Nanobody binder designs against Hallella HPPK

The target is 2-amino-4-hydroxy-6-hydroxymethyldihydropteridine pyrophosphokinase (HPPK) from Hallella, possibly one domain of the full protein.

Target sequence: MKESHSVILCLGSNADQEANIQQAQQLLRNEYASIDFTPSIWTEPVGVVSPPYLNCLATMSIKDSFSCLHDKTKAIERLMHSSREERKDNIVRIDIDILSFDHKHYHEDDWNRDYVKQLIEVLPAPLHLI

Starting nanobody, with residues numbered sequentially along the chain: QVQLQESGGGLVQAGGSLRLSCAASGNTSNIFIMGWYRQAPGKEREFVAGITRGGGAAYADSVKGRFTISRDNAKNTVYLQMNSLKPEDTAVYYCAVSLASSGRGDAGFDYWGQGTQVTVSS

A model of the two together, with the target as the first chain:
């Protein structure tokens, strides 16, 4: 059965943040034509010492299964982290996390963060009907 | 199972060009990323370039502007056009592919080629 799935992603970067977020967005657009992004906002790291993060959310309707989507997001992270800095000094060029798949929530701690709540309210198009 | 066959390596003068090819065969339907790594003697293997099925490409800073990656999804073949070659580009170049839908969560490349030697003389 070839059903479309409603998805929310969270993108985050704490190194060369604007460029890395833009590259991840472009890679995701090349893979998923339905993807739309929120504006990006700056957040401070919690509990660790690192540069500040730039975050955005994405919403899309896709036919990939959860496991296929998960594999693709991790492969894109590797592609962007696979320069000489893979085992780096707490530098996150890009994290791409699945926050919601068919309205099921993942990474529940992230849903409690203020920036996630803020960006959910500005997501393009209602998720329940897409 | 995926098999990778690299070609196009060789000896070239600095400033010259080479084009590497890598053809994938076997169970190729789940290939998502095709890419190139290189390893010089005494150094760690390093990323050179990668390209997703959708055509999104990424490059190591050391090759950006000089190398171009492309792929032909119908032939399951990835190419690396290497221009303005420098002695520092001398290495064994390895083709690698990453699958999607494996369900393993493993972040590594799933299959690797045997490598092809690129030597750039000054």
């Amino acid at each position: 059965m070839k059903e479309s799935h409603s998805v929310i992603l969270c993108l985050g970067s704490n190194a060369d943040q604007e460029a890395n977020i833009q590259q991840a967005q472009q890679l995701l657009r090349n893979e998923y034509a339905s993807i739309d992004f929120t504006p990006s906002i700056w957040t401070e790291p919690v509990g660790v010492v690192s540069p500040p993060y730039l975050n955005c959310l994405a919403t899309m309707s896709i036919k990939d299964s959860f496991s296929c989507l998960h594999d693709k997001t991790k492969a894109i992270e590797r592609l962007m982290h696979s320069s000489r800095e893979e085992r780096k000094d707490n530098i996150v060029r890009i994290d791409i996390d699945i926050l919601s798949f068919d309205h099921k929530h993942y990474h529940e701690d992230d849903w409690n963060r203020d920036y996630v709540k803020q960006l959910i309210e500005v997501l393009p198009a209602p998720l329940h009907l897409i | 199972q995926v098999q990778l066959q690299e070609s196009g390596g060789g000896l070239v003068q600095a400033g010259g060009s080479l084009r590497l090819s890598c053809a994938a065969s076997g169970n190729t339907s789940n290939i998502f990323i095709m890419g190139w790594y290189r390893q010089a003697p005494g150094k760690e293997r390093e990323f050179v370039a990668g390209i997703t099925r959708g055509g999104g490409a990424a490059y190591a800073d050391s090759v950006k502007g000089r190398f171009t990656i492309s792929r032909d999804n119908a032939k399951n073949t990835v190419y690396l056009q290497m221009n303005s070659l420098k002695p520092e580009d001398t290495a064994v170049y390895y083709c690698a592919v990453s699958l999607a839908s494996s369900g393993r969560g493993d972040a590594g490349f799933d299959y690797w080629g045997q490598g092809t030697q690129v030597t750039v003389s000054s």

Every effect reported here rests on how a structure prediction model scores the interface; the structures are computed too, and nothing has been measured.

The first design puts tyrosine in place of Phe32, in CDR1. In the parent, the Phe32 ring packs against the target's Glu31, Lys72, Ala75 and Ile76. Tried this mutation; binding to the target drops sharply, per the model, so the parent stays. The pose shifts, and Tyr32 keeps only Lys72. In CDR3, Ala100 loses its packing on Lys72 and Ser101 its backbone hydrogen bond to Asp71, while the Leu99 backbone gains one to Arg78. The likely reason is the added hydroxyl, a polar group where a purely greasy ring had been.

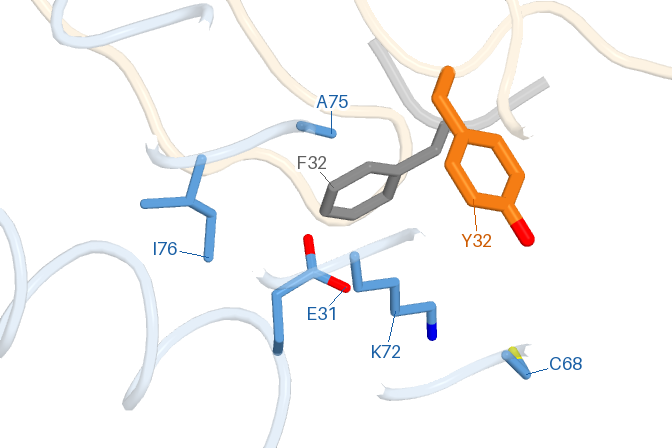
Tyrosine (orange) in place of Phe32 (gray), with target residues Glu31, Cys68, Lys72, Ala75 and Ile76 in blue. Throughout, dashed lines are the polar contacts of just the one model drawn; a bond that most other predictions lack is treated as absent in the text.

The next design makes two mutations in CDR2: histidine in place of Thr52, and leucine in place of Gly55. Thr52 hydrogen-bonds to the target's Glu31, and Gly55 lies lightly against Asn30 and Glu31. With histidine and leucine there, predicted binding deteriorates badly versus the parent, which is kept. The model does not settle on a way for this variant to bind, so there are no new contacts to read. Both side chains are larger than the ones they replace, and crowding is a plausible cause, but the pair can't be separated.

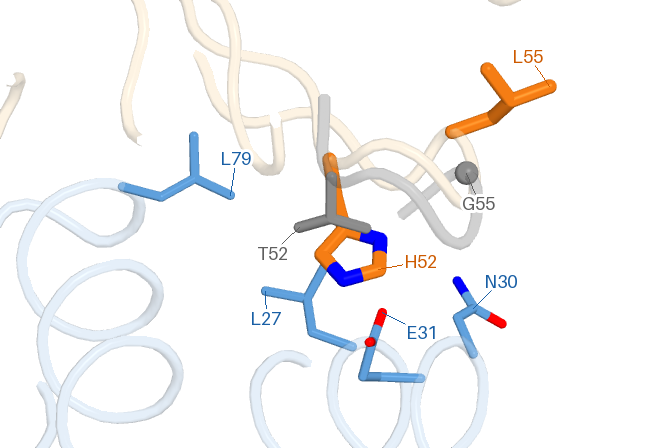
Histidine in place of Thr52 and leucine in place of Gly55, with target residues Leu27, Asn30, Glu31 and Leu79.

This design again has tyrosine in place of Phe32, now with glycine in place of Ala107 in CDR3. Phe32 has the packing described above; Ala107 only grazes the target's Arg78. What is modelled here appears to impair binding to the target severely, and the parent carries on unchanged. Tyr32 hydrogen-bonds to Glu31 and still packs on Glu31, Lys72 and Ala75, but not Ile76. Gly107 has no lasting contact. Elsewhere, the backbone hydrogen bonds from Gly54 to Glu31 and from Ser101 to Asp71 are gone, as is Ala100's packing on Lys72. The new hydrogen bond apparently doesn't make up for these losses.

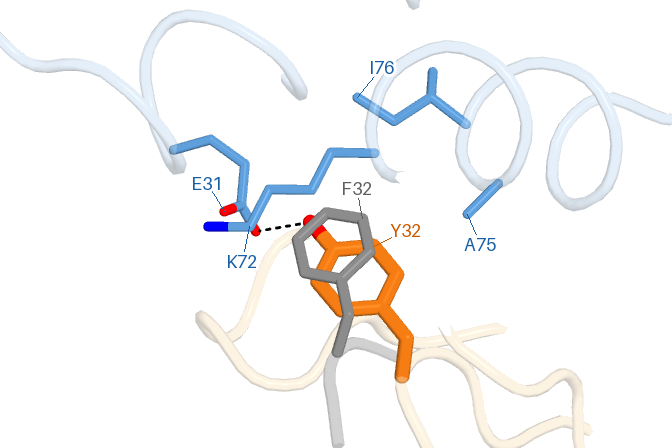
Tyrosine in place of Phe32, from the design that also changes Ala107, with target residues Glu31, Lys72, Ala75 and Ile76.

Two CDR3 mutations come next: lysine in place of Ser102, and aspartate in place of Gly108. Ser102 hydrogen-bonds to the target's Asp71 through both its backbone and its side chain, while Gly108 sits lightly near Arg78. Under this pair, interaction with the target is predicted to be essentially unaffected, and the parent is retained. Lys102 keeps the backbone hydrogen bond to Asp71 but not the side-chain one, and Asp108 still only brushes Arg78. Perhaps the backbone bond matters more than the serine side chain.

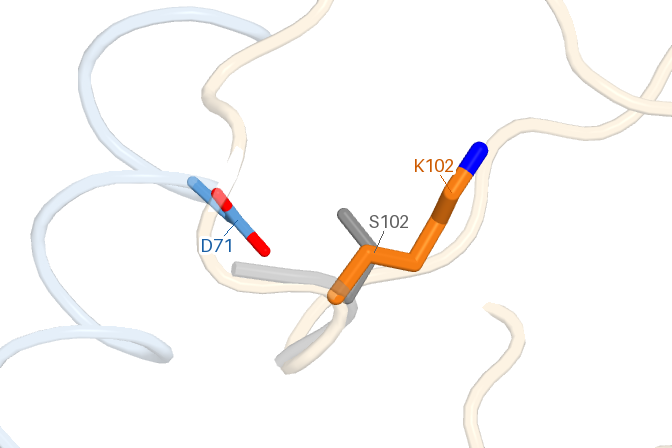
Lysine in place of Ser102, beside the target's Asp71.

The next design has aspartate in place of Gly55 in CDR2 and histidine in place of Ser102 in CDR3. Gly55 is lightly placed by the target's Asn30 and Glu31; Ser102 makes its two hydrogen bonds to Asp71. The way I see it, the model predicts a heavy loss for binding, and the parent is not replaced. It gives no trustworthy placement for the variant. Aspartate would bring a negative charge close to the negative Glu31, which may be part of the trouble, though histidine's share is unknown.

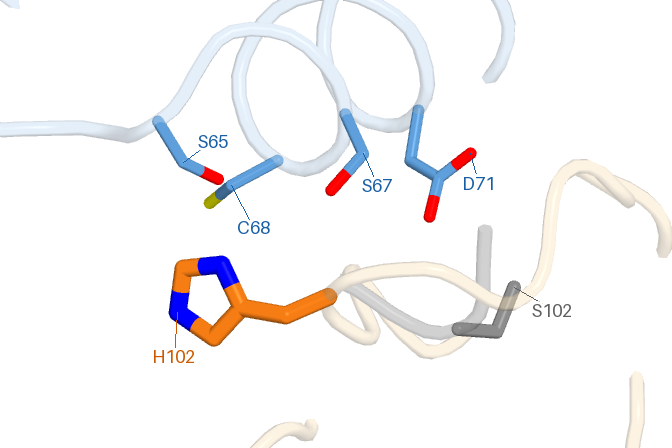
Histidine in place of Ser102, with the variant laid onto the parent's pose and target residues Ser65, Ser67, Cys68 and Asp71 shown.

Glutamate in place of Gly103, in CDR3, is a single mutation. In the parent, the Gly103 backbone hydrogen-bonds to the target's Asp71. The change hurts binding, by the model's prediction, and the parent remains. Glu103 has no steady contact with the target, so that hydrogen bond is lost. A likely reason is charge: glutamate and Asp71 are both negative and should repel each other.

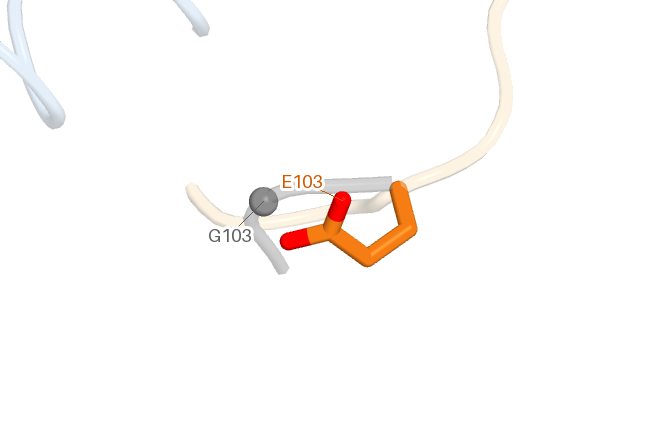
Glutamate in place of Gly103, with the parent binder laid onto the new pose; no target residue is close enough to be drawn.

Next is glutamate in place of Gly108, also in CDR3, where the glycine just touches the target's Arg78. Tried on its own; binding holds about steady, per the model, and the parent is kept. Glu108 touches Arg78 no more firmly than glycine did. Opposite charges ought to attract here, but with no firm contact formed, there is probably little to gain.

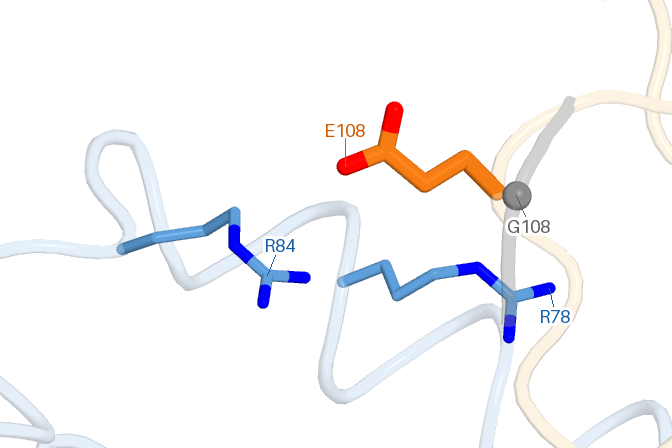
Glutamate in place of Gly108, with target residues Arg78 and Arg84.

Another design returns to CDR2, with arginine in place of Thr52, the residue that hydrogen-bonds to the target's Glu31. With arginine there, predicted binding deteriorates greatly versus the parent, which stays in place. No reliable pose comes out of the model. Charge alone would seem to favour arginine beside Glu31, so the more likely problem is its size, in a spot that holds a small threonine.

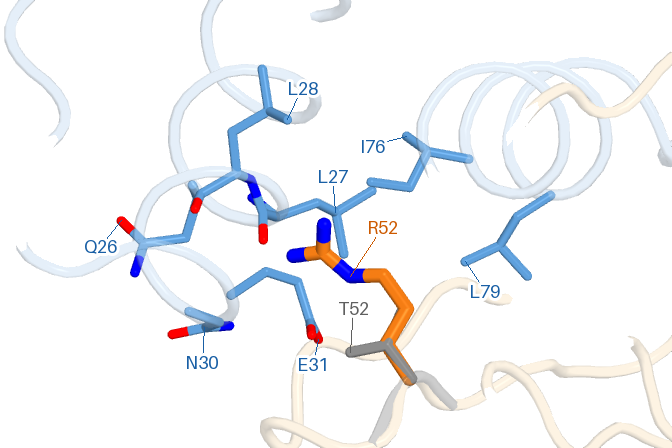
Arginine in place of Thr52, with the variant laid onto the parent's pose and target residues Gln26, Leu27, Leu28, Asn30, Glu31, Ile76 and Leu79 shown.

This design combines histidine in place of Phe32 in CDR1 with asparagine in place of Gly55 in CDR2. Phe32 packs on the target's Glu31, Lys72, Ala75 and Ile76; Gly55 rests lightly by Asn30 and Glu31. What is modelled here appears to impair binding to the target strongly, and the parent goes forward as before. The predicted complex is too uncertain to give contacts. Histidine is more polar than phenylalanine and may pack less well on this patch, but asparagine could also contribute.

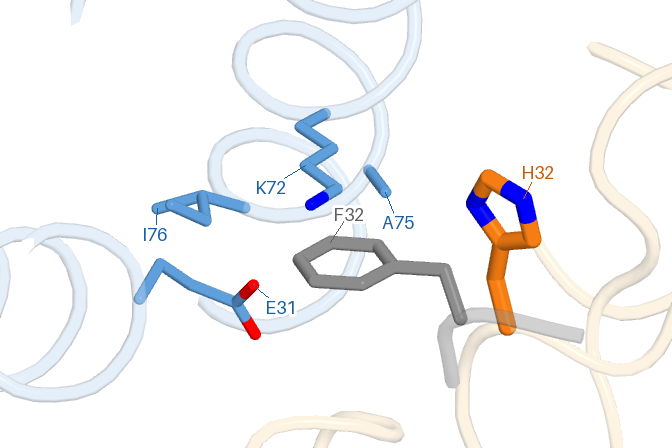
Histidine in place of Phe32, with target residues Glu31, Lys72, Ala75 and Ile76.

Histidine in place of Ser101, in CDR3, is tested alone. Ser101 packs on the target's Cys68, and its backbone hydrogen-bonds to Asp71. Under the histidine variant, interaction with the target is predicted to be about the same, so the parent stands. The His101 backbone hydrogen-bonds to both Ser67 and Asp71, while the packing on Cys68 is gone. The gain and the loss may roughly cancel.

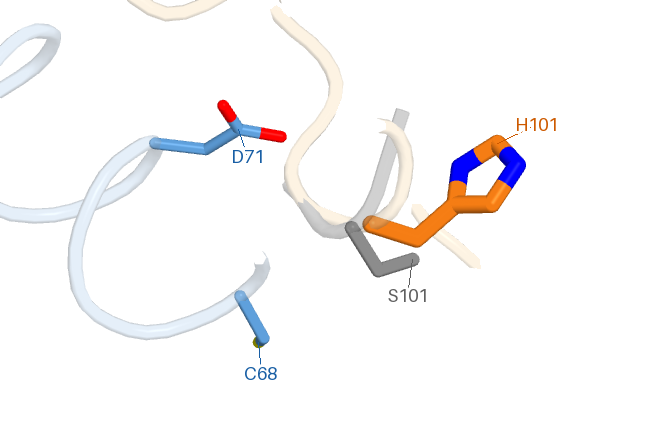
Histidine in place of Ser101, with target residues Cys68 and Asp71.

Here tyrosine takes the place of Ile33 in CDR1, and asparagine the place of Gly105 in CDR3. Ile33 packs on the target's Ala75 and Leu79, and Gly105 lightly meets His70 and Asp71. The way I see it, the pair is a large predicted loss for binding, and the parent is unchanged. The model can't place the variant with any certainty. Tyrosine is bulkier and more polar than isoleucine, which may not suit a small greasy contact, though asparagine may share the blame.

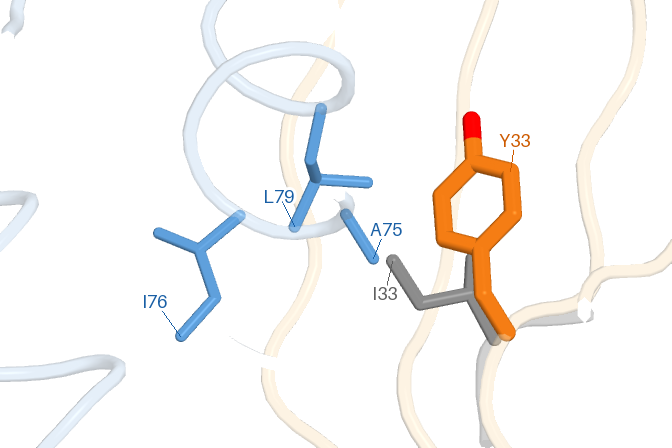
Tyrosine in place of Ile33, with target residues Ala75, Ile76 and Leu79.

Valine in place of Ala100, in CDR3, comes next. The alanine packs on the target's Lys72 alone. The change helps binding, the model predicts, and this design becomes the new parent. Val100 packs on Cys68 and Asp71 as well as Lys72. The likely reason is simple: valine is a somewhat larger greasy side chain and covers more of the surface.

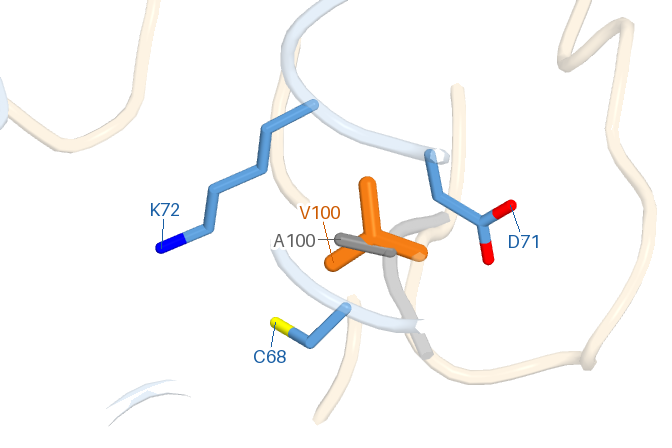
Valine in place of Ala100, with target residues Cys68, Asp71 and Lys72.

On that parent, two CDR2 glycines are replaced: aspartate in place of Gly54, and arginine in place of Gly56. The Gly54 backbone hydrogen-bonds to the target's Glu31, and Gly56 grazes Leu27 and Asn30. Tried together; binding to the target drops steeply, per the model, and the valine design remains the parent. No dependable pose emerges. Aspartate would set a negative charge near Glu31, and arginine adds bulk; either could be at fault.

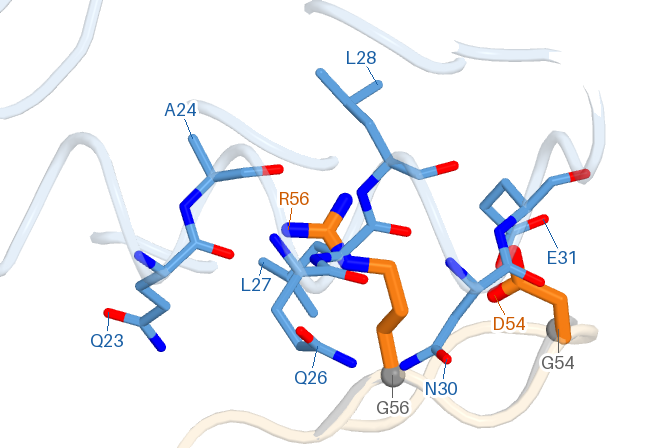
Aspartate in place of Gly54 and arginine in place of Gly56, with the variant laid onto the parent's pose and target residues Gln23, Ala24, Gln26, Leu27, Leu28, Asn30 and Glu31 shown.

In CDR3, glutamate replaces Ser101 and threonine replaces Gly103. In this parent, the Ser101 backbone hydrogen-bonds to the target's Asp71, and Gly103 only skims the same residue. With both mutations, predicted binding holds roughly steady versus the parent, which is kept. Glu101 retains the backbone bond, packs on Cys68, and adds hydrogen bonds to Ser65 and to the backbone of Cys68. Thr103 has no lasting contact. The extra bonds may be offset by glutamate's negative charge lying near Asp71.

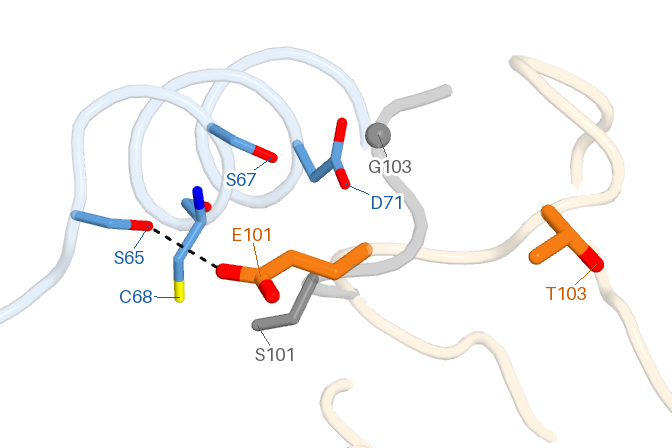
Glutamate in place of Ser101 and threonine in place of Gly103, with target residues Ser65, Ser67, Cys68 and Asp71.

The next design puts phenylalanine in place of Gly50 in CDR2 and valine in place of Ala107 in CDR3. Gly50 lightly touches the target's Leu79; Ala107 is marginal to Asp71 and Arg78. What is modelled here appears to impair binding to the target greatly, and the parent holds its place. The binding mode is left unresolved. Phenylalanine is far larger than glycine, so crowding is a fair guess, but valine's effect can't be told apart.

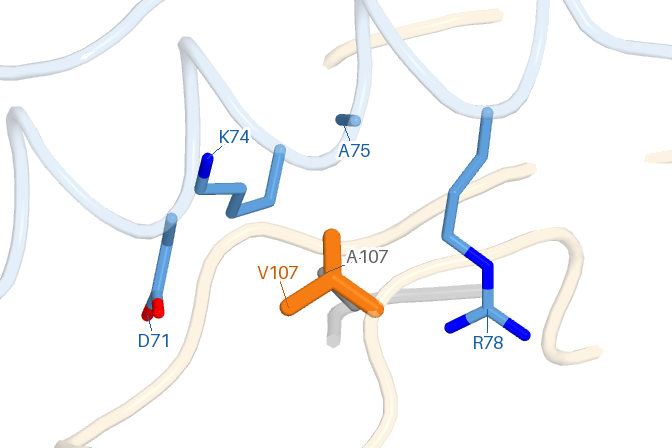
Valine in place of Ala107, with target residues Asp71, Lys74, Ala75 and Arg78.

Tryptophan in place of Ser101 is paired with serine in place of Gly108, both in CDR3. The Ser101 backbone hydrogen-bonds to the target's Asp71, and Gly108 is at the edge of Arg78. Under this variant, interaction with the target is predicted to be disfavoured, and the parent stays. Trp101 keeps the backbone bond but gains no packing, and Ser108 is as loosely placed as the glycine. A large aromatic side chain that finds nothing to pack on may cost more than it brings, though the two mutations are not separated.

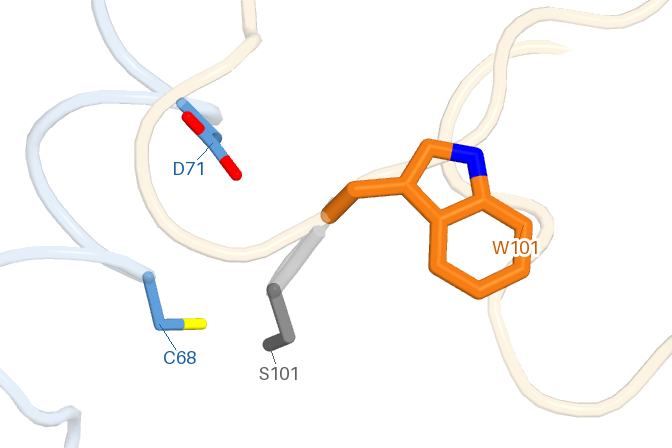
Tryptophan in place of Ser101, with target residues Cys68 and Asp71.

This design has threonine in place of Ser98 and tyrosine in place of Phe109, at either end of CDR3. In the parent, Ser98 lightly touches the target's Ala75, and Phe109 lightly touches Arg78. The way I see it, the pair is a predicted gain for binding, and it becomes the new parent. Thr98 still makes only light contact with Ala75, while Tyr109 now lies lightly by Leu79. These contacts are too slight to explain the gain, and neither mutation can be credited alone.

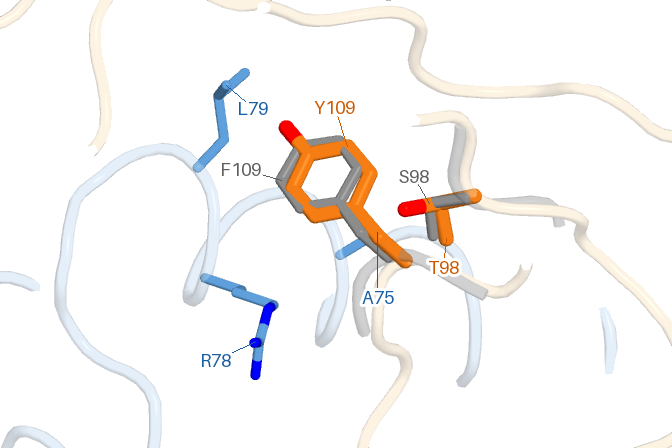
Threonine in place of Ser98 and tyrosine in place of Phe109, with target residues Ala75, Arg78 and Leu79.

That last design is the best of the run, predicted to bind far better than the starting nanobody. It carries Thr98, Val100 and Tyr109, and the model is confident of its interface: QVQLQESGGGLVQAGGSLRLSCAASGNTSNIFIMGWYRQAPGKEREFVAGITRGGGAAYADSVKGRFTISRDNAKNTVYLQMNSLKPEDTAVYYCAVTLVSSGRGDAGYDYWGQGTQVTVSS

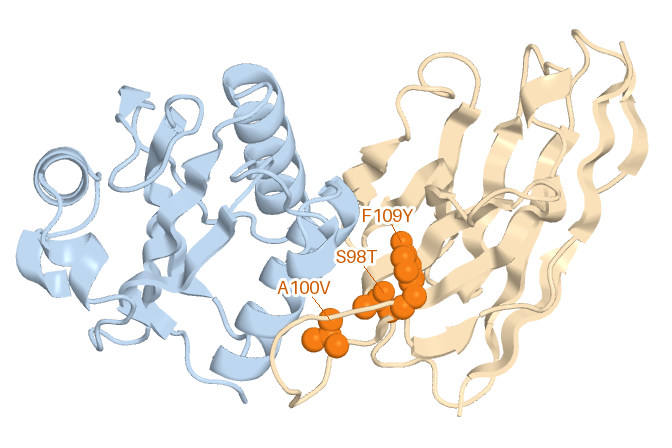
The whole final complex, target in pale blue and binder in pale orange, with the side chains that differ from the start as orange spheres.

What the predictions favor for this target is a greasy CDR1, a compact CDR2 and a CDR3 that follows Asp71 with its backbone. At 32, phenylalanine is the one to keep, packed on Glu31, Lys72, Ala75 and Ile76: tyrosine alone is heavily penalized, and histidine fails in a pair. Ile33 packs on Ala75 and Leu79; its only replacement, tyrosine, came with another mutation, so keeping it is the cautious choice.

In CDR2, a small Thr52 suits Glu31, and arginine there does badly on its own. Glycines at 54, 55 and 56 look worth keeping, since every design that changes one fares much worse, though always with a second mutation present. Added negative charge near Glu31 is best avoided.

In CDR3, position 100 wants a modest greasy side chain, and valine beats alanine there. Position 101 is tolerant as long as its backbone still reaches Asp71: histidine is neutral, glutamate is neutral in a pair, and tryptophan is doubtful. Position 102 accepts lysine in a neutral pair. Glutamate at 103 is harmful, probably because it faces Asp71. At 108, an acidic side chain near Arg78 brings no gain. Threonine at 98 and tyrosine at 109 are worth keeping together, for reasons the contacts leave open.